The site on microsomal glutathione S-transferase 3 from Helotiales poses a problem of mixed charge. Acidic and basic side chains sit close together across loop and helix, with little hydrophobic surface between them, so an antibody Fv that complements one charge risks approaching another of the wrong sign.

Target sequence, possibly one domain of the protein: MATLDPTYGYVLLAAASTFVMNAIHTVNTGKYRKAAKIPYPAAYAPDSRTDEAAVRFNCAQRAHAHFIENQVTALGSLMLAGLRFPLTAAVFGLGWSVSRYFYMTG

Starting Fv: VH: QVQLQQSGPELVRPGVSVKISCKGSGHFTPANLMHWVRQSHVKSLEWIGVILPAYGRTNYNQRFKGKATMTVDKSSSTAYLELARLTSEDSAIYYCSRYILGYGDIDNYWGQGTTLTVSS VL: DIMLTQSPLSLPVSLGDQASISCRSSQGSDDDDDDIQFEWYLQKPGQSPKLLIYKASNRASGVPDRFSGSGSGTDFILKISRVEAEDLGVYYCFQKGETTGTFGGGTKLEIK

The predicted pose of the binder on its target:
């Protein structure tokens, strides 16, 4: 049975940060869904809506979807690169999470 | 600097159509809304409609359905308002107004206005 | 359709006075304050309208703090704490629905 380098714990913390970011996107999108009064299960506002609340919700939902699409690659790369280069992978993984936060709020 | 530049004044006869342009700086994004508004001495400001320029989606004031058509050209960052079957009641100053939605805030810009005069 | 009724139609003031302009809506805004789609504009003579207040109470960028907006439901108020010469012009309220928009008839702020 192979054992992990103790510094792989930093890789796991970076991975956890991506799940925290997913939760932040969920809360943000939920806030805009409520403001736009868009009921579940709709992913986006109806095409007939042209108001600001609907536009803000659609933008939040696209940002969340884009994050999820990239999260799989980010996690996979982080976890695999971390087997050989745990500290380097952890720095880039955390950097990715931080940059996604500013992307979401920018 | 000028964020929205509208086309020049129009003097036309009743019954024709006119197309007013509104050129913006920068590309249209999904966070942009473009409103069209007219102003006459009699009715003051009237909302014509809104277009989401990134999508082409529109909503019109019921009073202007069949009169007004809003379109965009994304490549030139230009919005258009076409007015059909003009009458003297359509004489007014026409404005475009752009909303740019930020995270929780709004920037709003207006064109300089386009004077339309419809006379026989 | 939403109808907006502004009052007064004309508001003569002396410089330095407080001014108050009201706008009443035929349809109330939603009860959630975060999505109130109500705005105030100022149009000075010969100029395009400029946004003063959005979401009923938020000042637009560059708007002096002597301007304040308030209200919810059907009644909205714009207050100017100390009127200056640059504040003269016509004030308009604007309410947006999900697919609609309506301007008020305007209130002219002018010198006594």
């Amino acid at each position: 049975m192979a054992t992990l380098d103790p510094t792989y714990g930093y890789v796991l913390l970076a991975a956890a940060s991506t799940f925290v970011m997913n939760a932040i996107h969920t809360v943000n999108t939920g806030k805009y869904r409520k403001a736009a009064k868009i009921p579940y299960p709709a992913a986006y506002a109806p095409d007939s809506r042209t108001d600001e609340a609907a536009v803000r919700f659609n933008c939040a939902q696209r940002a969340h979807a884009h994050f999820i699409e990239n999260q799989v690659t980010a996690l996979g790369s982080l976890m695999l690169a971390g087997l050989r280069f745990p500290l380097t992978a952890a720095v880039f993984g955390l950097g990715w999470s931080v940059s996604r936060y500013f992307y979401m709020t920018g | 600097q000028v964020q929205l530049q509208q086309s020049g004044p129009e003097l036309v006869r009743p019954g024709v159509s006119v197309k007013i342009s509104c050129k913006g700086s920068g590309h249209f994004t999904p966070a942009n809304l473009m409103h069209w508004v007219r102003q006459s001495h009699v009715k003051s400001l009237e909302w014509i409609g809104v277009i989401l320029p990134a999508y082409g989606r529109t909503n019109y004031n019921q009073r202007f359905k069949g009169k007004a058509t809003m379109t965009v050209d994304k490549s030139s960052s230009t919005a258009y308002l076409e007015l059909a079957r003009l009458t003297s009641e359509d004489s007014a100053i026409y404005y475009c107004s752009r909303y740019i939605l930020g995270y929780g805030d709004i920037d709003n810009y207006w064109g300089q206005g386009t004077t339309l005069t419809v006379s026989s | 359709d939403i109808m907006l009724t502004q009052s007064p139609l004309s508001l003569p003031v002396s410089l330095g006075d407080q001014a108050s302009i009201s706008c009443r809506s035929s349809q109330g805004s939603d009860d959630d304050d975060d999505d109130i789609q109500f705005e105030w504009y100022l149009q000075k003579p010969g100029q395009s309208p400029k946004l003063l207040i959005y979401k009923a109470s938020n000042r637009a960028s560059g708007v002096p703090d002597r301007f304040s907006g308030s209200g919810s439901g059907t009644d909205f108020i714009l207050k100017i704490s100390r009127v200056e010469a640059e504040d003269l012009g016509v004030y308009y309220c604007f309410q947006k629905g999900e697919t609609t928009g309506t301007f008020g008839g305007g209130t002219k702020l002018e010198i006594k």

H: and L: mark the binder's heavy and light chains, and unprefixed residues belong to the target. Numbering is sequential along each chain. All structures and outcomes here are computed predictions, not laboratory measurements. Each mutant is made from, and compared with, the best design so far, called the template.

## Mutant 1

The changes are R to N at position H:57, which forms a salt bridge with D47, and K to H at position L:55, which sits near the like-charged R56. Predicted affinity is higher, and this becomes the template. H:N57 hydrogen-bonds to the D47 backbone, and L:H55 to E52. Relief of repulsion may contribute, though neither change is tested alone.

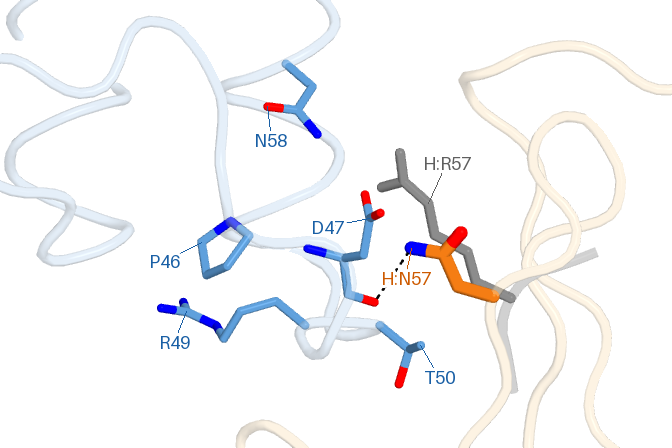
R to N at position H:57 near D47 and T50, with the old side chain gray, the new one orange and target residues blue. Here and below, any dashes link polar atoms that lie close in one sampled model; the text goes by what most predictions agree on, which may be fewer bonds.

## Mutant 2

This mutant combines L to Y at position H:52, I to R at H:106 and E to K at L:98. The leucine touches T50 and V55, the isoleucine touches E52, and the glutamate pairs with R49. Predicted binding is far weaker. No reliable pose emerges, so crowding by tyrosine and repulsion between lysine and R49 are only guesses.

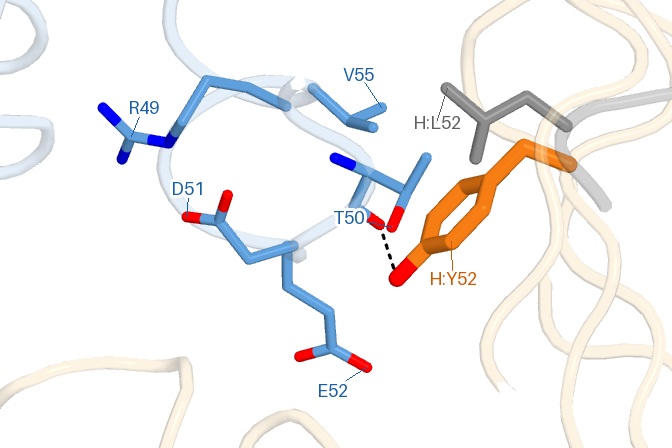
L to Y at position H:52, with T50 and V55.

## Mutant 3

In CDR-H3, Y to P at position H:103 accompanies D to G at H:105. The tyrosine hydrogen-bonds to N28 and rests against Y32 and T105, while the aspartate's backbone bonds to R56. The pair is predicted to be harmless, without a gain, so the template stays. Proline touches G106 and glycine keeps the backbone bond, suggesting that neither original side chain is essential.

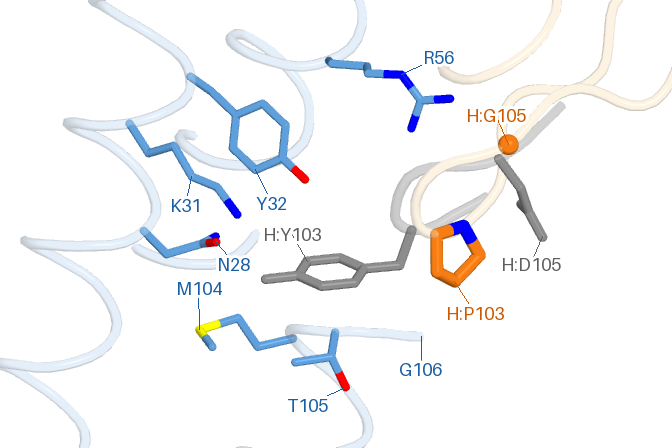
Y to P at position H:103 and D to G at H:105, with N28, Y32, R56 and G106.

## Mutant 4

Here the changes are L to R at position H:33, Y to F at H:55 and E to L at L:98. The old residues respectively touch V55, hydrogen-bond to R62 and pair with R49. Together the changes are predicted to impair binding. H:R33 reaches the T50 backbone, but the R62 hydrogen bond and R49 salt bridge disappear, losses that may outweigh the gain.

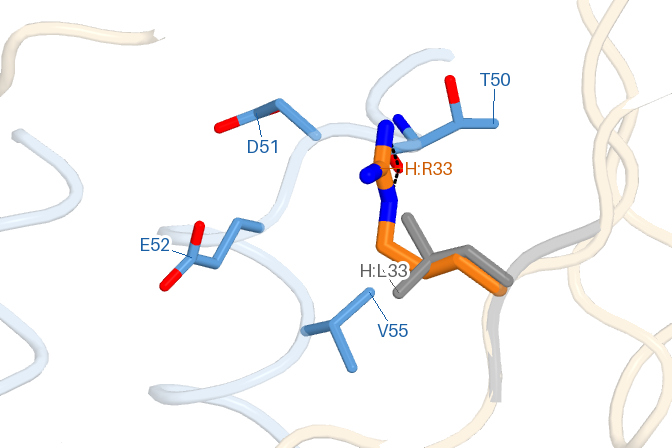
L to R at position H:33, with T50, D51, E52 and V55.

## Mutant 5

L to G at position H:33 comes with Y to S at H:103 and Q to L at L:37. The leucine contacts V55, the tyrosine meets N28, Y32 and T105, and the glutamine only grazes E52. Predicted affinity is much lower, with no dependable pose. Since H:103 tolerates proline, suspicion falls more on the other two changes.

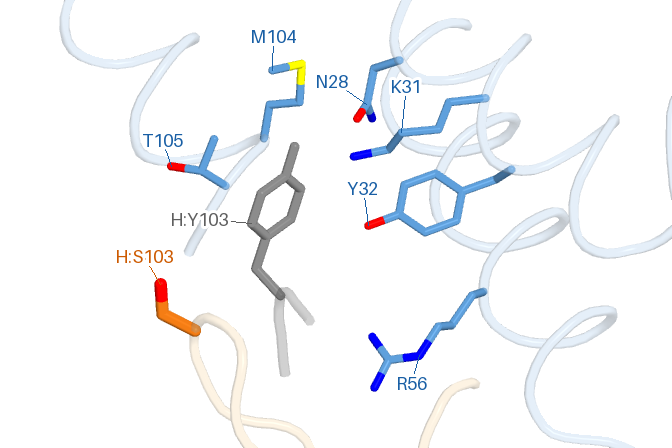
Y to S at position H:103, laid onto the template's pose near N28, Y32 and T105.

## Mutant 6

V to H at position H:50 alters a contact with T50, and H to R at L:55 alters the histidine bonded to E52. Predicted binding is much weaker. H:H50 gains a hydrogen bond to T50 and L:R55 a salt bridge with E52, but the arginine also returns positive charge to the vicinity of R56. That repulsion, or bulk against T50, could be the cost.

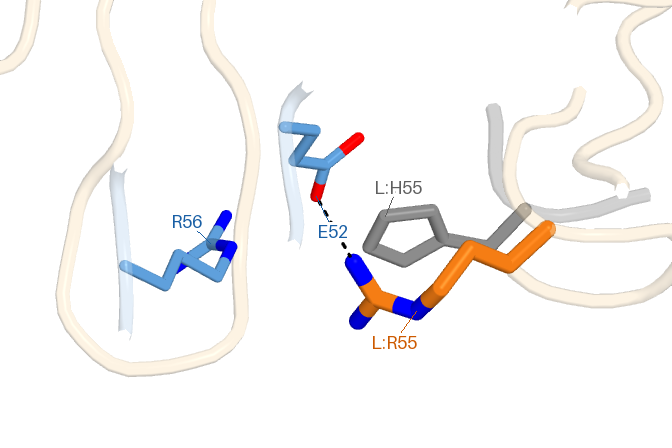
H to R at position L:55, with E52 and R56.

## Mutant 7

The changes are P to W at position H:30, which skims V55, C59 and R62, and V to R at H:50, which lies against T50. They are predicted to be harmful. Tryptophan meets R62 and arginine hydrogen-bonds to T50, so the contacts do not explain the decline. As in mutant 6, a larger polar residue may fit poorly at H:50.

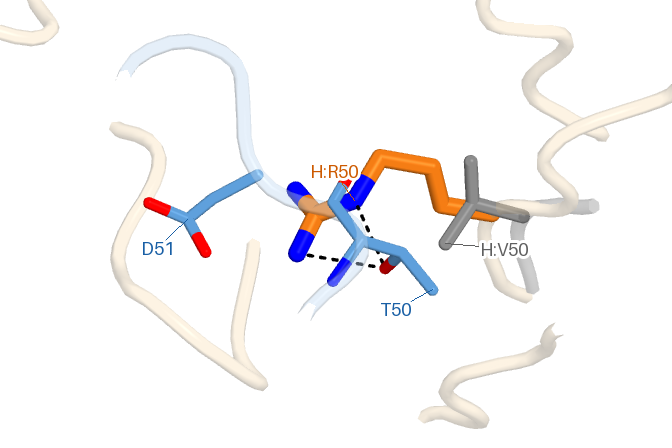
V to R at position H:50, with T50 and D51.

## Mutant 8

I to D at position H:100 is paired with I to R at H:106. Only the latter isoleucine steadily touches the target, at E52. Predicted affinity is lower. H:R106 forms a salt bridge with E52, but L:H55 loses its packing there, and H:D100 finds no target partner. The new charges may cost more in lost hydration than they return.

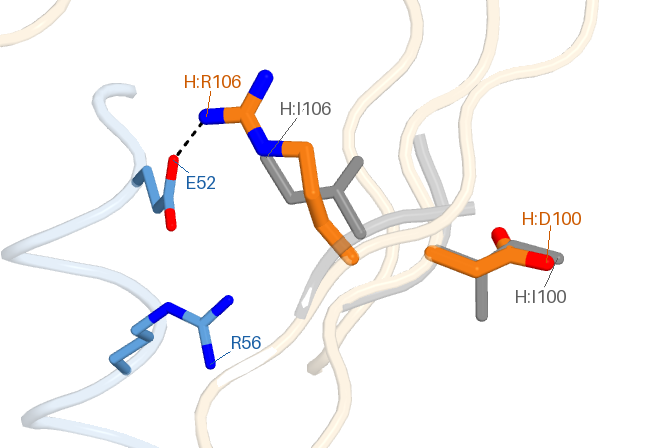
I to R at position H:106 and I to D at H:100, with E52 and R56.

## Mutant 9

This mutant carries A to R at position H:31, K to E at L:96 and T to Q at L:99. The alanine brushes V55 and C59, the lysine has no lasting contact, and the threonine lightly touches S48 and T50. The set is predicted to improve binding and becomes the template.

H:R31 lies against C59, L:E96 hydrogen-bonds to the E52 backbone, and L:Q99 bonds to S48. These contacts apparently outweigh placing H:R31 near R56 and L:E96 near the charge of E52, although no single change can take the credit.

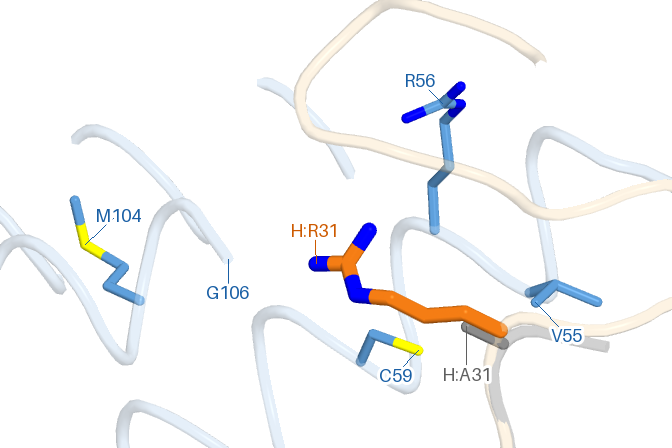
A to R at position H:31, with V55, R56 and C59.

## Mutant 10

L to F at position H:33 replaces a neighbor of V55, and N to D at H:57 replaces the amide bonded to the D47 backbone. Predicted binding is weaker. Phenylalanine spreads onto D51 and E52, while H:D57 loses the bond and faces the like charge of D47. Contacts with C59, T50 and R56 vanish elsewhere, so both repulsion and displacement are plausible.

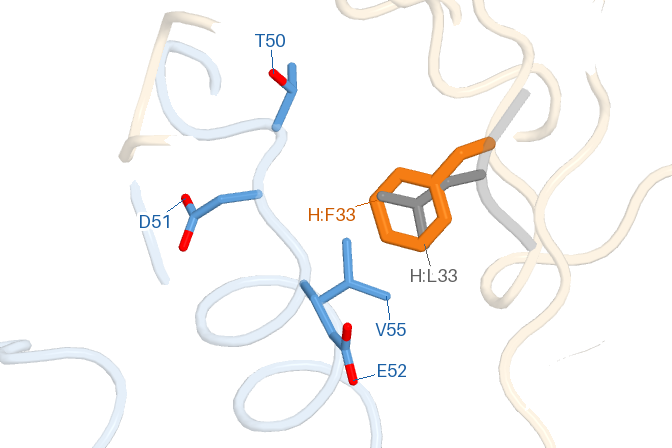
L to F at position H:33, with D51, E52 and V55.

## Mutant 11

The changes are L to S at position H:52, N to Y at H:59 and I to R at H:106. The leucine covers T50 and V55, the asparagine hydrogen-bonds to T50 and the S48 backbone, and the isoleucine touches E52. Predicted affinity is far lower. The pose is too uncertain to interpret, but disturbing several neighboring contacts at once is a plausible cause.

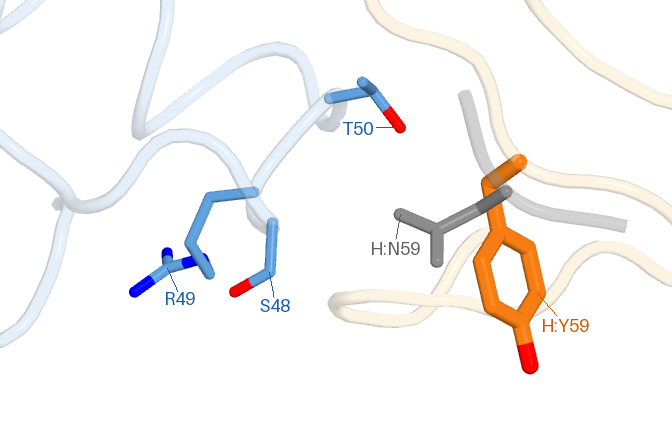
N to Y at position H:59, with S48, R49 and T50.

## Mutant 12

In CDR-L3, E to K at position L:96 joins E to Q at L:98. The first glutamate bonds to the E52 backbone, and the second pairs with R49. Predicted binding is about the same, and the template is kept. L:K96 makes no steady contact, while L:Q98 touches R49 and D51 and forms a backbone bond with T50. Neither negative charge seems essential, though the changes could offset each other.

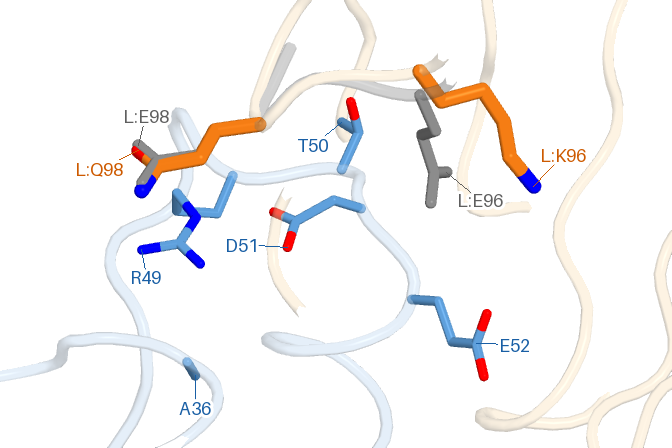
E to Q at position L:98 and E to K at L:96, with R49 through E52.

## Mutant 13

N to H at position H:59 changes the residue bonded to S48 and T50, and D to G at H:105 changes one whose backbone holds R56. This is predicted to impair binding. Histidine touches T50 without either hydrogen bond, and H:Y103 loses N28 and Y32. Glycine keeps its backbone bond and is tolerated in mutant 3, making H:59 the likelier cause.

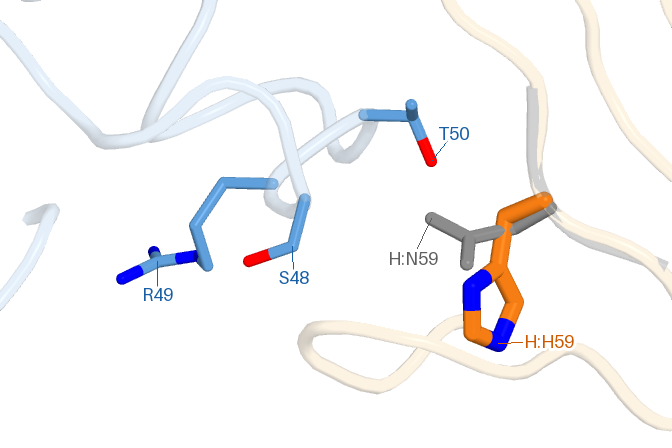
N to H at position H:59, with S48, R49 and T50.

## Mutant 14

Y to N at position H:55, Y to V at H:103 and D to E at L:35 come together. The tyrosines hydrogen-bond to R62 and N28 respectively, and the aspartate pairs with K37. Predicted affinity is essentially unchanged, so the template stays. All those polar interactions go, with only valine still touching T105, which suggests they contribute little.

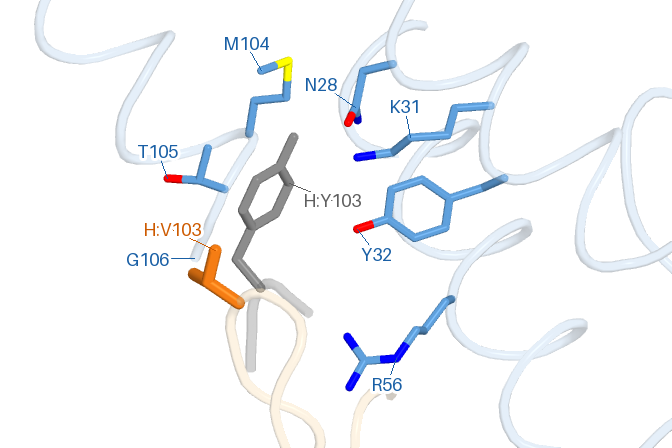
Y to V at position H:103, with N28, Y32 and T105.

## Mutant 15

The changes are L to S at position H:52, which spans T50 and V55, and G to I at H:102, whose backbone bonds to R56. The combination is predicted to be harmful. Isoleucine preserves that bond, but serine scarcely reaches T50 and leaves V55. Lost hydrophobic packing is the likely reason, despite new bonds from H:N57 and H:N59 to T50.

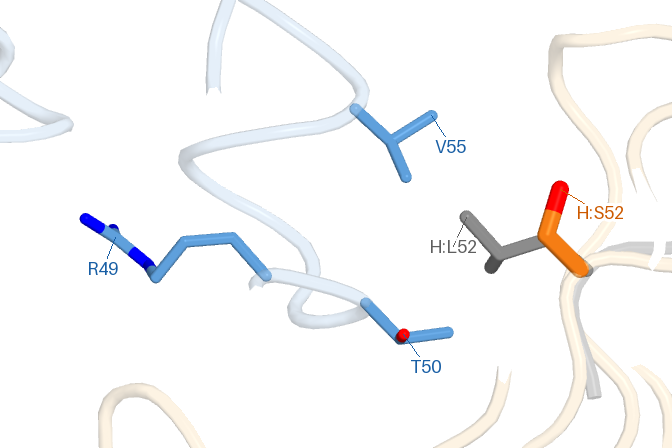
L to S at position H:52, with T50 and V55.

## Mutant 16

N to Y at position H:59 is combined with E to L at L:98. The asparagine bonds to S48 and T50, and the glutamate forms the R49 salt bridge. Predicted binding is far weaker. The replacements still touch T50 and R49 but lose the polar bonds, and L:E96 releases the E52 backbone. Packing alone seems a poor substitute along this loop.

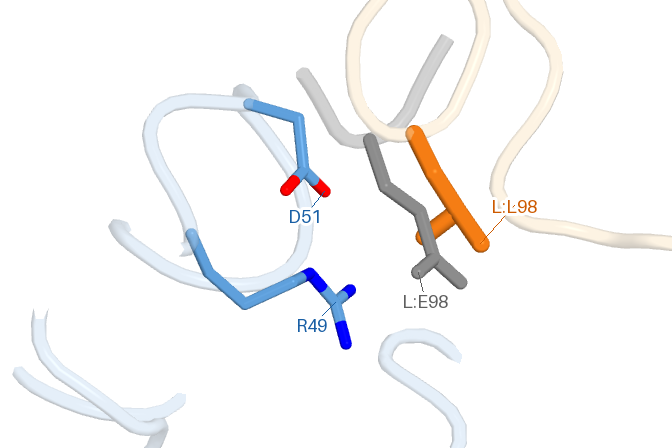
E to L at position L:98, with R49 and D51.

## What the predictions favor

The best design is mutant 9, which carries H:N57 and L:H55 from mutant 1 plus H:R31, L:E96 and L:Q99. Its predicted binding is far stronger than that of the starting Fv, with moderate confidence in the modelled interface.

Final Fv: VH: QVQLQQSGPELVRPGVSVKISCKGSGHFTPRNLMHWVRQSHVKSLEWIGVILPAYGNTNYNQRFKGKATMTVDKSSSTAYLELARLTSEDSAIYYCSRYILGYGDIDNYWGQGTTLTVSS VL: DIMLTQSPLSLPVSLGDQASISCRSSQGSDDDDDDIQFEWYLQKPGQSPKLLIYHASNRASGVPDRFSGSGSGTDFILKISRVEAEDLGVYYCFQEGEQTGTFGGGTKLEIK

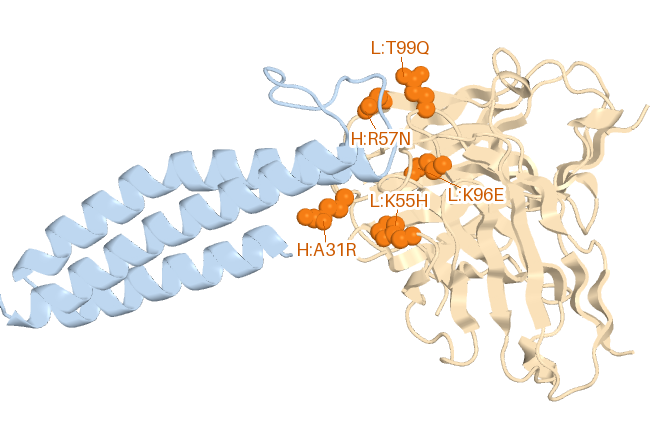
The final complex, with the target pale blue, the binder pale orange and side chains that differ from the start as orange spheres.

The predictions favor a binder centered on the D47 to D51 loop and the adjoining helix residues E52, V55 and R56. Because every mutant combines changes, preferences at single positions are inferences. The loop suits neutral amides that can hydrogen-bond, most clearly H:N59 and probably H:N57 and L:Q99, along with a polar E or Q at L:98. Modest aliphatic side chains at H:33, H:50, H:52 and H:106 suit T50, V55 and E52, and histidine suits L:55, near both E52 and R56. There appears to be more freedom at H:55, H:103, H:105, L:35 and L:96.

The predictions argue against enlarging those aliphatic residues, shrinking H:L33 or H:L52, or putting a ring at H:59, an acid at H:57 or a full positive charge at L:55. They also discourage chasing a salt bridge to E52 with arginine, since predicted affinity is lower in both mutants that form one that way.